Fitting a nanobody to the helices of an aminopeptidase domain

How does a flexible loop grip a helical surface that mixes oily side chains with polar and charged ones? It must cover the former without leaving the latter short of partners. Our target is a Burkholderiales protein containing a peptidase M1 alanyl aminopeptidase C-terminal domain. The structures and binding effects discussed here are all computed, and none is measured.

Target sequence: MAVAIEHPAFKMNNPNRVRSVIHAFCLNNPASFHQADGSGYAFCAESVLALDPINPQVAARLARGLDRWRHFAQPYQGHMLSALKQVAACETLSADVKEVVSKALAS

Starting nanobody: QVQLVESGGGLVQVGGSLRLSCVVSGSVSSILRVGWYRQAPGKRREMVADINVFAPDKYAGSVKGRFTISRDNAKKTSYLQMNNVKPEDTGVYYCRLPGAPSYWGQGTQVTVSS

This is the structural model for those sequences.
Amino acid sequence: MAVAIEHPAFKMNNPNRVRSVIHAFCLNNPASFHQADGSGYAFCAESVLALDPINPQVAARLARGLDRWRHFAQPYQGHMLSALKQVAACETLSADVKEVVSKALAS
Amino acid sequence: QVQLVESGGGLVQVGGSLRLSCVVSGSVSSILRVGWYRQAPGKRREMVADINVFAPDKYAGSVKGRFTISRDNAKKTSYLQMNNVKPEDTGVYYCRLPGAPSYWGQGTQVTVSS
């Protein structure tokens, strides 16, 4: 969590670098993403919601990082579920992200 | 819950400068989106400046070149630097965290005097 926020891309307001850092953190860095306090999952949800109005397809791919929540033990499972519910609560959610999150919650 | 508290408003002379702050507290890991809005008496609340980390910063045409939005993620704070202020900049300034739900501050008054 703290490592992704501290990346220079966030300080320099570089959108393309920020996208790459967030994608790497959520999808390609399981040790940092899967935190027992759920902070990685909350950050992923916040990132999906920020990215969705800009690029729904990329936001949907990012949201897939939470798909397998039922395969994790507590407390990870509960935190992943909470993150999915946070995204699902958005009234203006794109069809792309809505599909991913609805399917994850239904399974 | 998320709380936003604006500060830094007040009386400023035409052509002067003022810096507004918006401190974000509660269950937010970082500021990925933040906007500044303003409302003059009898008018609609309008966007002044907006950050989305996945896009270039946005500004209302009336403030471009004079105002600068920024954020300090470590302090969970957004700033609106107001330079070369004009009488039409008078109003209540609000910060907003867009999302589900959107969170708003209570506002800070800016009054530009001649």

Numbering runs sequentially along each chain, with no antibody scheme. Every mutation is in the binder, and each mutant is built on, and compared with, the best design so far, the incumbent.

Q: Ser29 in CDR1 hydrogen-bonds to target Glu46, and Asp57 in CDR2 grazes target Asn13. Do Ser29→Gln and Asp57→Ile help or hurt?

A: They help predicted binding, giving a new incumbent. Gln29 keeps the backbone bond and lies against target Met1, Ser39, Ala42, Phe43 and Glu46, while Ile57 rests on Asn13. Both probably bury more surface.

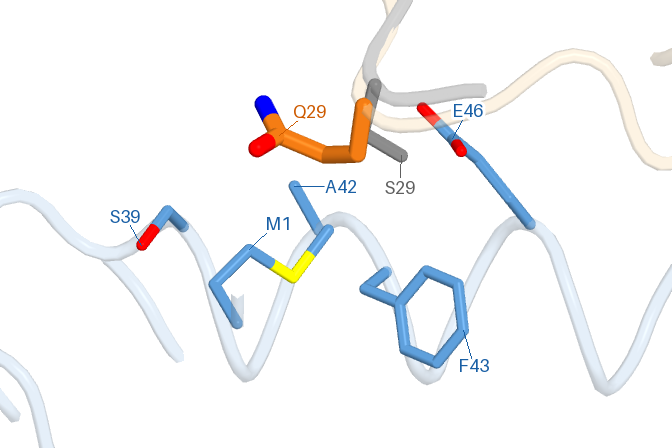
Ser29→Gln near target Met1, Phe43 and Glu46, with the old side chain gray, the new orange and target residues blue. These views use one predicted model apiece and draw its polar contacts as dashes; the text counts only contacts that most of the models share.

Q: In CDR3, Ala100 touches target Ala89 and Cys90, while Pro101 has no lasting partner. Can Ala100→Ser with Pro101→Arg out-bind the incumbent?

A: It is predicted to, and both carry forward. Ser100 keeps only Ala89 and Arg101 finds no steady partner, so contacts leave the gain unexplained.

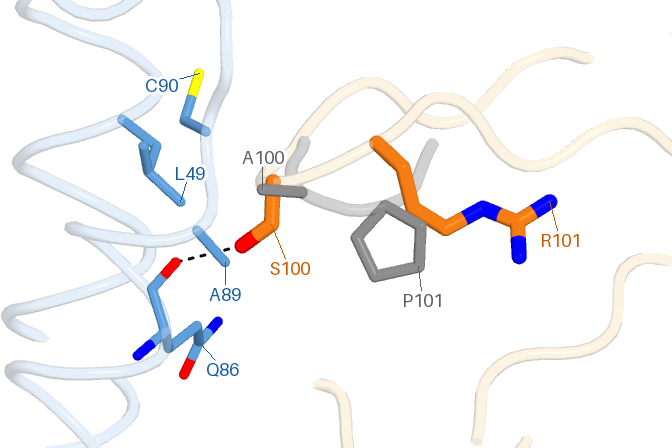
Ala100→Ser and Pro101→Arg near target Gln86, Ala89 and Cys90.

Q: Ser30 touches target Phe43 and bonds through its backbone to Glu46; Ile57 now only brushes target Asn13. Is Ser30→Ala with Ile57→Leu worth ordering?

A: Expected binding is about the same, so the incumbent stays. Ala30 keeps both contacts and adds target Ile5, suggesting the hydroxyl is dispensable. Leu57 remains peripheral.

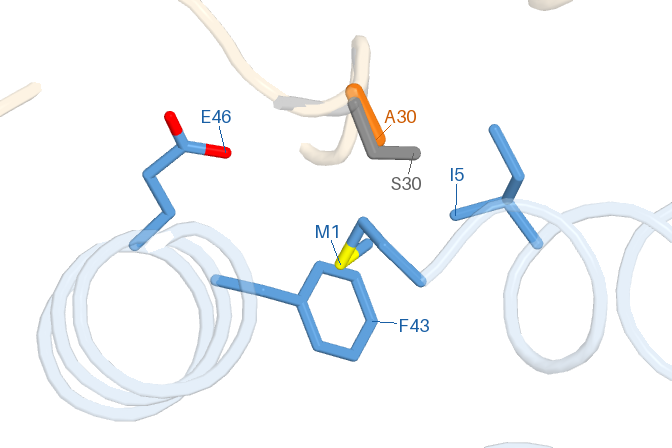
Ser30→Ala near target Ile5, Phe43 and Glu46.

Q: Gln29 spans target Ser39, Ala42, Phe43 and Glu46, and Ile57 skims Asn13. What is the impact of Gln29→Tyr with Ile57→Tyr?

A: Predicted binding falls sharply. Tyr29 retains only Ser39 and Ala42, and Tyr57 adds nothing. Binder residues 29 and 30 lose their bonds to Glu46, and framework Arg71 its bond to target Phe10. The ring may lever CDR1 away.

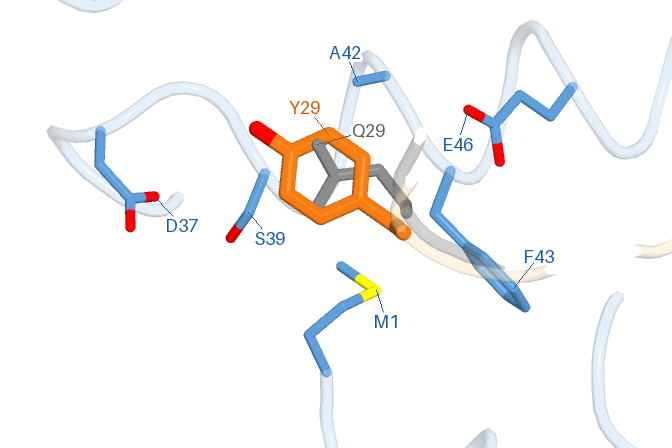
Gln29→Tyr near target Ser39, Ala42 and Glu46.

Q: Ser27 grazes target Glu46. Phe54 in CDR2 sits among target Val18, Arg19, Ile22, Ser47, Ala50, Leu51 and Ile54. Is Ser27→Ile with Phe54→Asn an upgrade?

A: It is a large predicted downgrade, and no reliable complex emerges. A small amide probably cannot replace a ring in this mostly oily pocket.

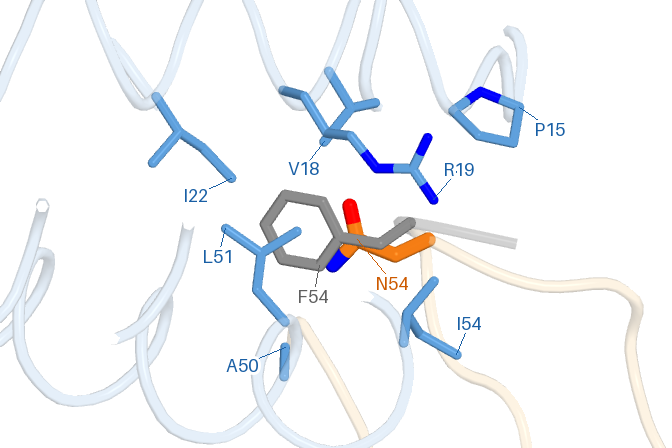
Phe54→Asn near target Val18, Ile22 and Leu51.

Q: Ser30 lies against target Phe43 and Glu46, and Ala55 against target Ile54. Does Ser30→Arg with Ala55→Tyr gain or lose affinity?

A: It loses much of its predicted affinity, and its placement becomes uncertain. Either large side chain could overcrowd a space that held a small one.

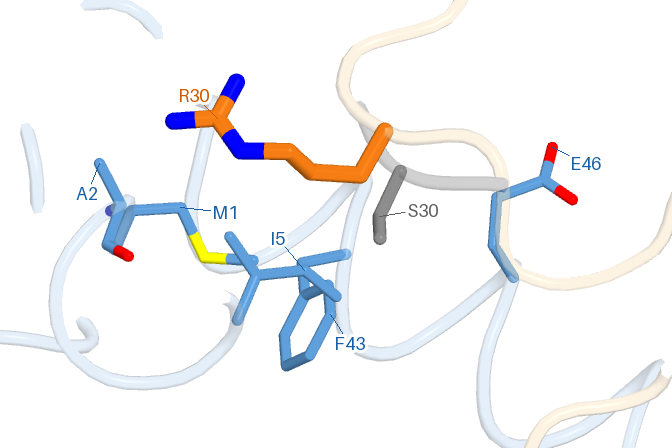
Ser30→Arg near target Ile5, Phe43 and Glu46.

Q: Gln29 covers the target from Ser39 to Glu46, and Val53 touches target Val18. Do Gln29→Leu and Val53→Trp help or hurt?

A: They badly hurt predicted binding. The binder shifts: Leu29 leaves Glu46 and picks up target Ile5 and Phe25, while Trp53 adds target Phe10 and Asn13. Binder Arg71 loses its bond. The new oily contacts apparently cannot repay the displacement.

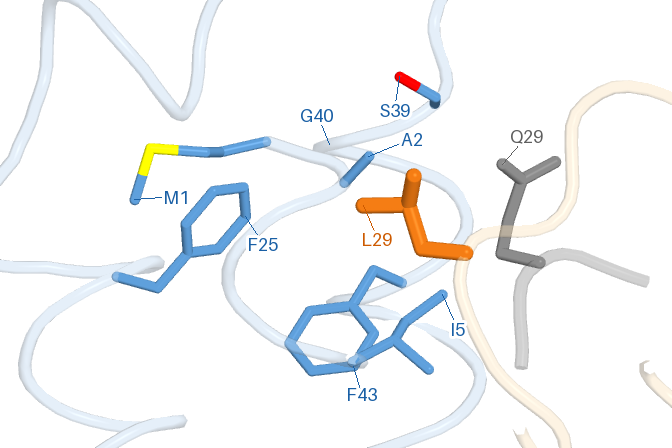
Gln29→Leu near target Ile5, Phe25 and Phe43.

Q: Phe54 fills its pocket, and Ala55 rests on target Ile54. Can Phe54→Thr with Ala55→Tyr out-bind the incumbent?

A: It falls far short in the prediction, with no dependable binding arrangement. Threonine likely leaves the pocket underfilled, although Tyr55 may also be responsible.

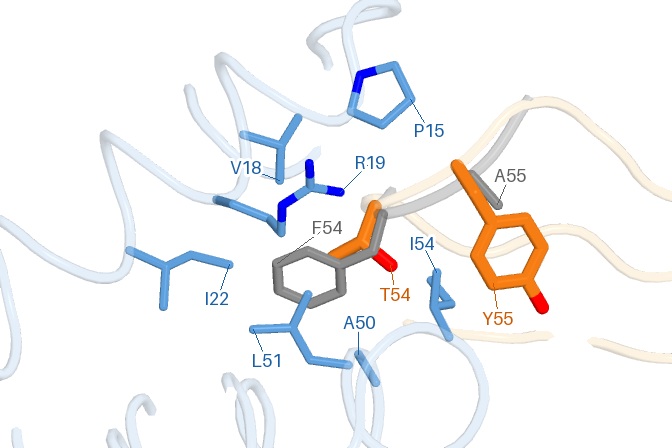
Phe54→Thr and Ala55→Tyr near target Val18, Leu51 and Ile54.

Q: Gln29 lies along target Ser39, Ala42, Phe43 and Glu46, with Ile57 just reaching Asn13. Would you order Gln29→Ser with Ile57→Glu?

A: Expected binding is worse. Ser29 hydrogen-bonds to Glu46 and Glu57 to Asn13, but the glutamine's packing disappears, as does binder Ser30's contact with Phe43. Exposed hydrogen bonds compete with water and may be worth less than that packing.

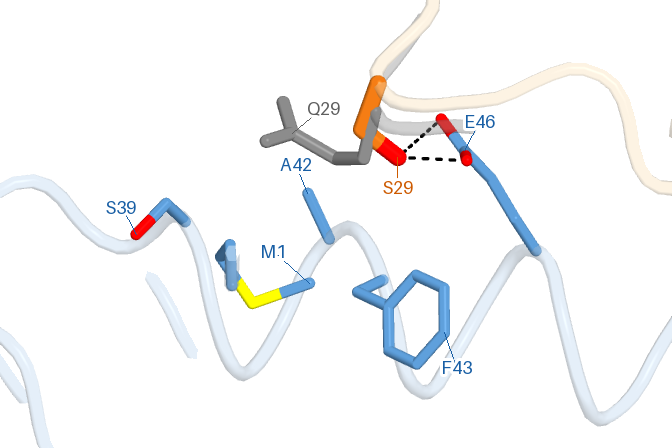
Gln29→Ser near target Ala42, Phe43 and Glu46.

Q: Ser30 meets target Phe43 and Glu46, while Phe54 reaches from target Val18 across to Ile54. How do Ser30→Phe and Phe54→Leu affect binding?

A: Computed strength drops steeply. Leu54 stays in the pocket but misses target Ser47 and Ile54. Phe30 touches target Ile5 and Phe43, yet both CDR1 backbone bonds to Glu46 vanish, suggesting crowding.

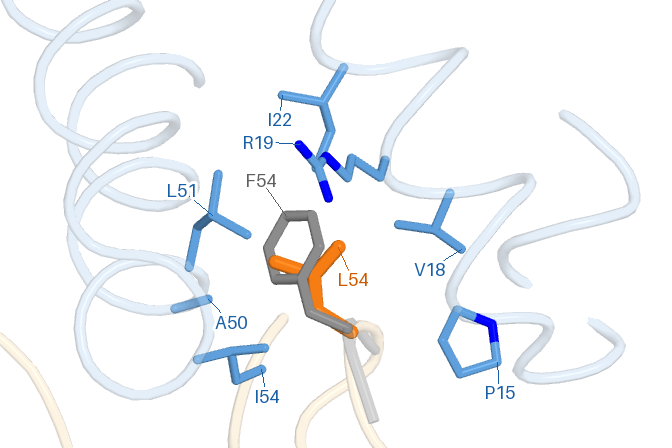
Phe54→Leu near target Val18, Ile22 and Leu51.

Q: Phe54's partners include target Val18 and Ser47, and Ser100 touches target Ala89. Is Phe54→Trp with Ser100→Ile an upgrade?

A: The prediction is a severe downgrade. Trp54 loses Val18 and Ser47, binder Asn52 leaves target Ile54, and Ile100 merely grazes target Glu46. The larger ring may seat poorly.

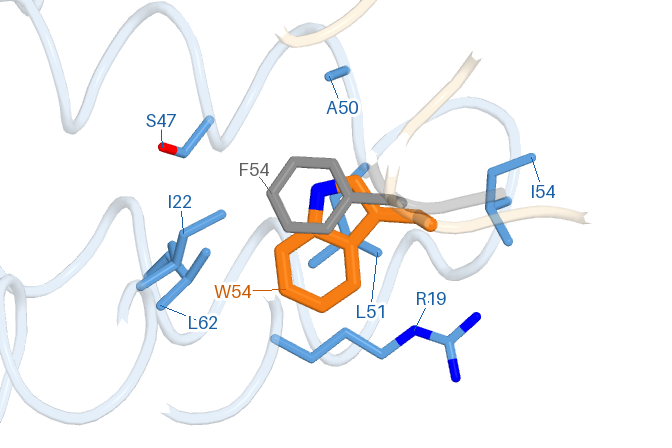
Phe54→Trp near target Arg19, Ile22 and Leu51.

Q: From the same pocket and Ala89 contacts, does Phe54→Ala with Ser100→Asn gain or lose affinity?

A: Modelled affinity falls a long way. Ala54 touches only target Leu51 and makes a backbone bond to target Arg19, while Asn100 has no stable partner. The emptied pocket is the likely cost.

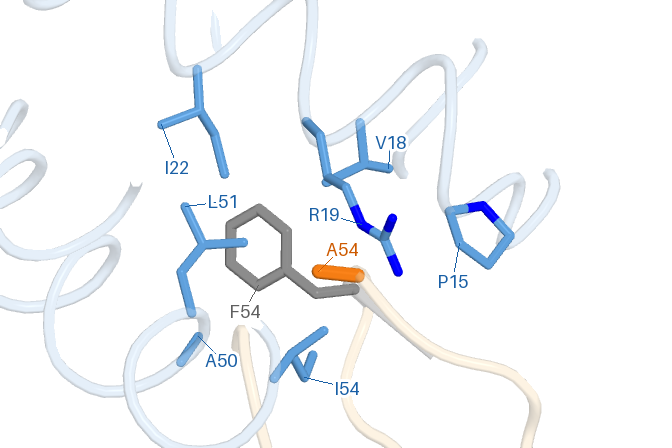
Phe54→Ala near target Arg19 and Leu51.

Q: Asn52 bonds to the backbone of target Ala50 and touches target Ile54; Ser100 rests on Ala89. Do Asn52→His and Ser100→Pro help or hurt?

A: They hurt predicted binding greatly. His52 keeps both contacts and Pro100 moves to target Leu49 and Cys90, but binder Phe54 loses Val18 and Ser47, and binder Leu32 loses Phe43. Either mutation may unsettle these neighbors.

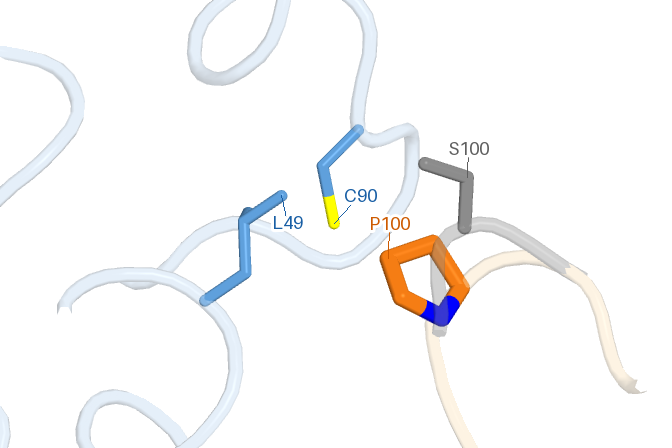
Ser100→Pro near target Leu49 and Cys90, with the old binder overlaid on the new pose.

Q: Ile57 brushes target Asn13, and Gly99 brushes target Leu49 and Cys90. Can Ile57→Thr with Gly99→Asn out-bind the incumbent?

A: No, it is predicted to trail far behind. Asn99 reaches target Gln86 and binder Arg101 forms a salt bridge with target Glu91, but Thr57 loses contact, Ser100 leaves target Ala89 and Asn52 leaves target Ile54. CDR3's gains may come at the expense of the overall fit.

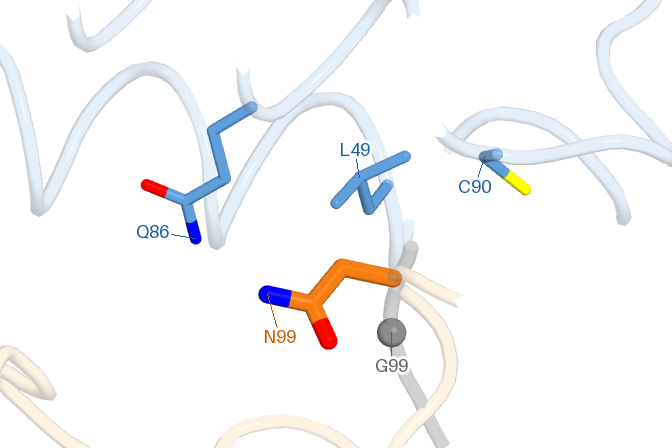
Gly99→Asn near target Leu49, Gln86 and Cys90.

Q: Ser30 adjoins target Phe43 and Glu46, and Gly99 lies just by target Leu49 and Cys90. Should we order Ser30→Ala with Gly99→Leu?

A: Expected binding improves, and this becomes the incumbent. Ala30 again adds target Ile5, while Leu99 only skims Glu46, Leu49 and Cys90. Since Ala30 merely tied alongside Leu57, Leu99 may contribute, perhaps by stiffening CDR3.

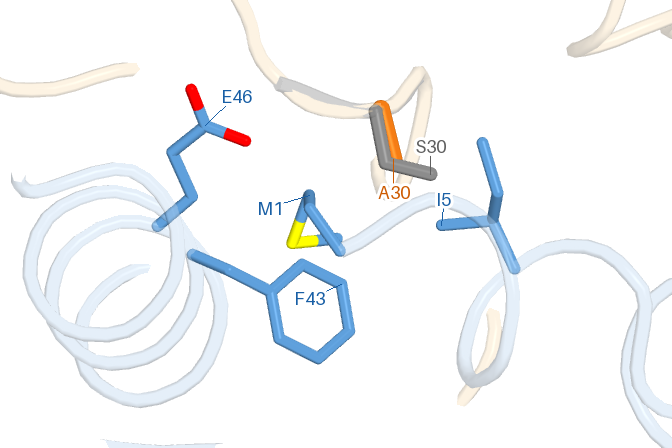
Ser30→Ala near target Ile5, Phe43 and Glu46.

Q: Gln29 touches target Met1, Ser39, Ala42, Phe43 and Glu46, and Arg33 touches target Ala50. What do Gln29→Trp and Arg33→Val do to binding?

A: Predicted strength decreases. Trp29 keeps the backbone bond and gains target Ile5 but stops packing against Ala42 and Glu46. Val33 still meets Ala50. Poorer fit along the helix, or the lost charge, could be responsible.

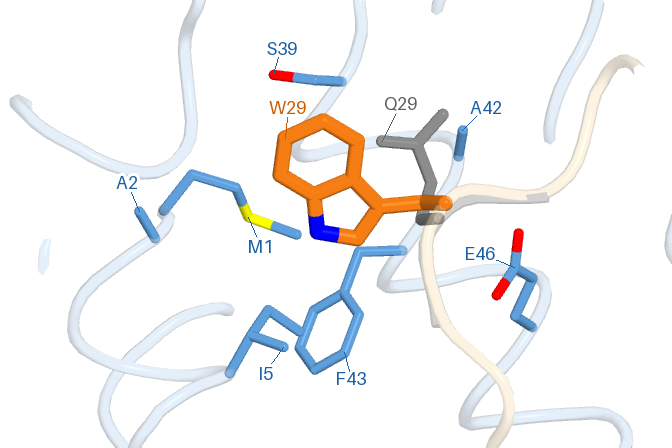
Gln29→Trp near target Met1, Ile5 and Phe43.

Q: Gln29 holds those same contacts, and Ser100 now bonds to the backbone of target Gln86 besides touching Ala89. Is Gln29→Thr with Ser100→Ala an upgrade?

A: It is a predicted sideways move, so the incumbent stands. Thr29 gives up target Met1 and Ser39 but keeps Ala42, Phe43 and Glu46, adding a hydrogen bond to the last. Ala100 trades its bond for contact with target Cys90. These exchanges seem to balance.

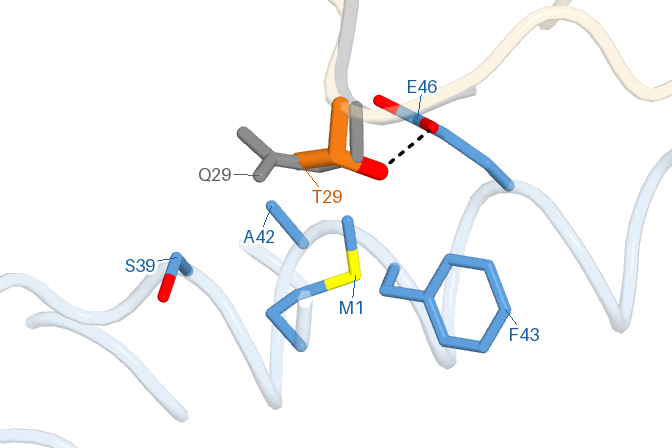
Gln29→Thr near target Ala42, Phe43 and Glu46.

Q: Ala55 rests on target Ile54, and Pro56 grazes target Pro15. Does Ala55→Phe with Pro56→Leu gain or lose affinity?

A: It loses heavily in computed affinity. The binder shifts, putting Phe55 on target Asn13 and Leu56 on target Pro53 and Ile54. Binder Arg33 gains a salt bridge to target Glu46, but Gln29 leaves Ser39, Ala42 and Phe43. Added bulk or the missing proline may reshape CDR2.

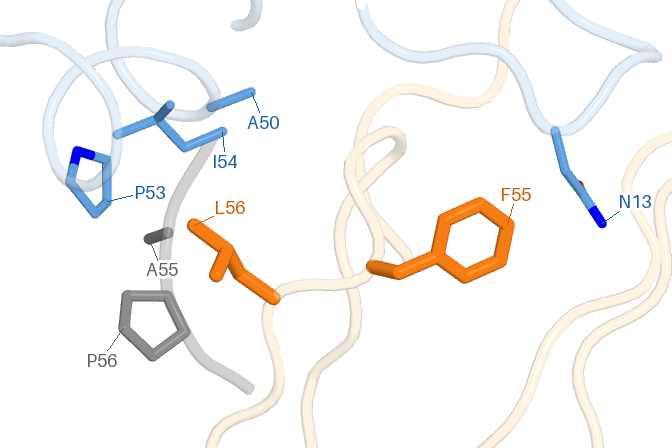
Ala55→Phe and Pro56→Leu near target Asn13, Pro53 and Ile54, with the old binder overlaid on the new pose.

Q: Asn52 and Ser100 bond to the backbones of target Ala50 and Gln86, respectively. Do Asn52→Thr and Ser100→Met help or hurt?

A: They hurt predicted binding severely. Thr52 loses steady contact, Met100 moves to target Glu46, and the binder slides, pulling Gln29 off Ala42 and Glu46. The two lost bonds may have helped hold it in position.

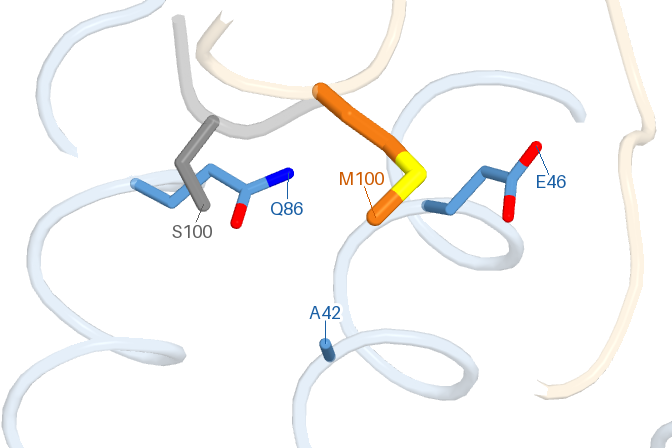
Ser100→Met near target Glu46 and Gln86, with the old binder overlaid on the new pose.

The best design carries Ser29→Gln, Ser30→Ala, Asp57→Ile, Gly99→Leu, Ala100→Ser and Pro101→Arg. Its predicted binding is far better than the starting nanobody's, and its interface is modelled with confidence.

Final sequence: QVQLVESGGGLVQVGGSLRLSCVVSGSVQAILRVGWYRQAPGKRREMVADINVFAPIKYAGSVKGRFTISRDNAKKTSYLQMNNVKPEDTGVYYCRLPLSRSYWGQGTQVTVSS

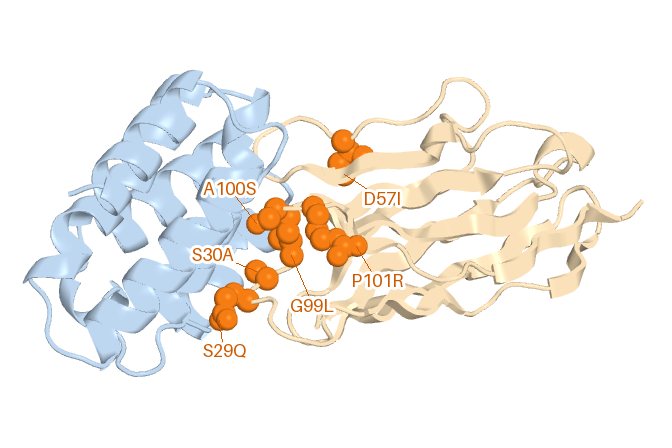
The final complex, with the target pale blue, the binder pale orange and the changed side chains as orange spheres.

What does this target want from a binder? The mutations came in pairs, so individual preferences are inferences. The predictions favor Phe54 in the pocket around target Val18, Ile22 and Leu51; every mutant replacing it fares far worse. Around it they favor Asn52 bonded to target Ala50, compact Val53 and Ala55, and framework Arg71 bonded to target Phe10.

In CDR1 they favor glutamine or perhaps threonine at 29 and a small residue at 30, with both backbones bonded to target Glu46 and Leu32 against target Phe43. In CDR3 they favor serine or alanine at 100, beside target Ala89, and accommodate leucine at 99. They disfavor aromatic rings at 29, bulk at 30, 53, 55 or 100, and new polar contacts bought by disturbing the existing packing.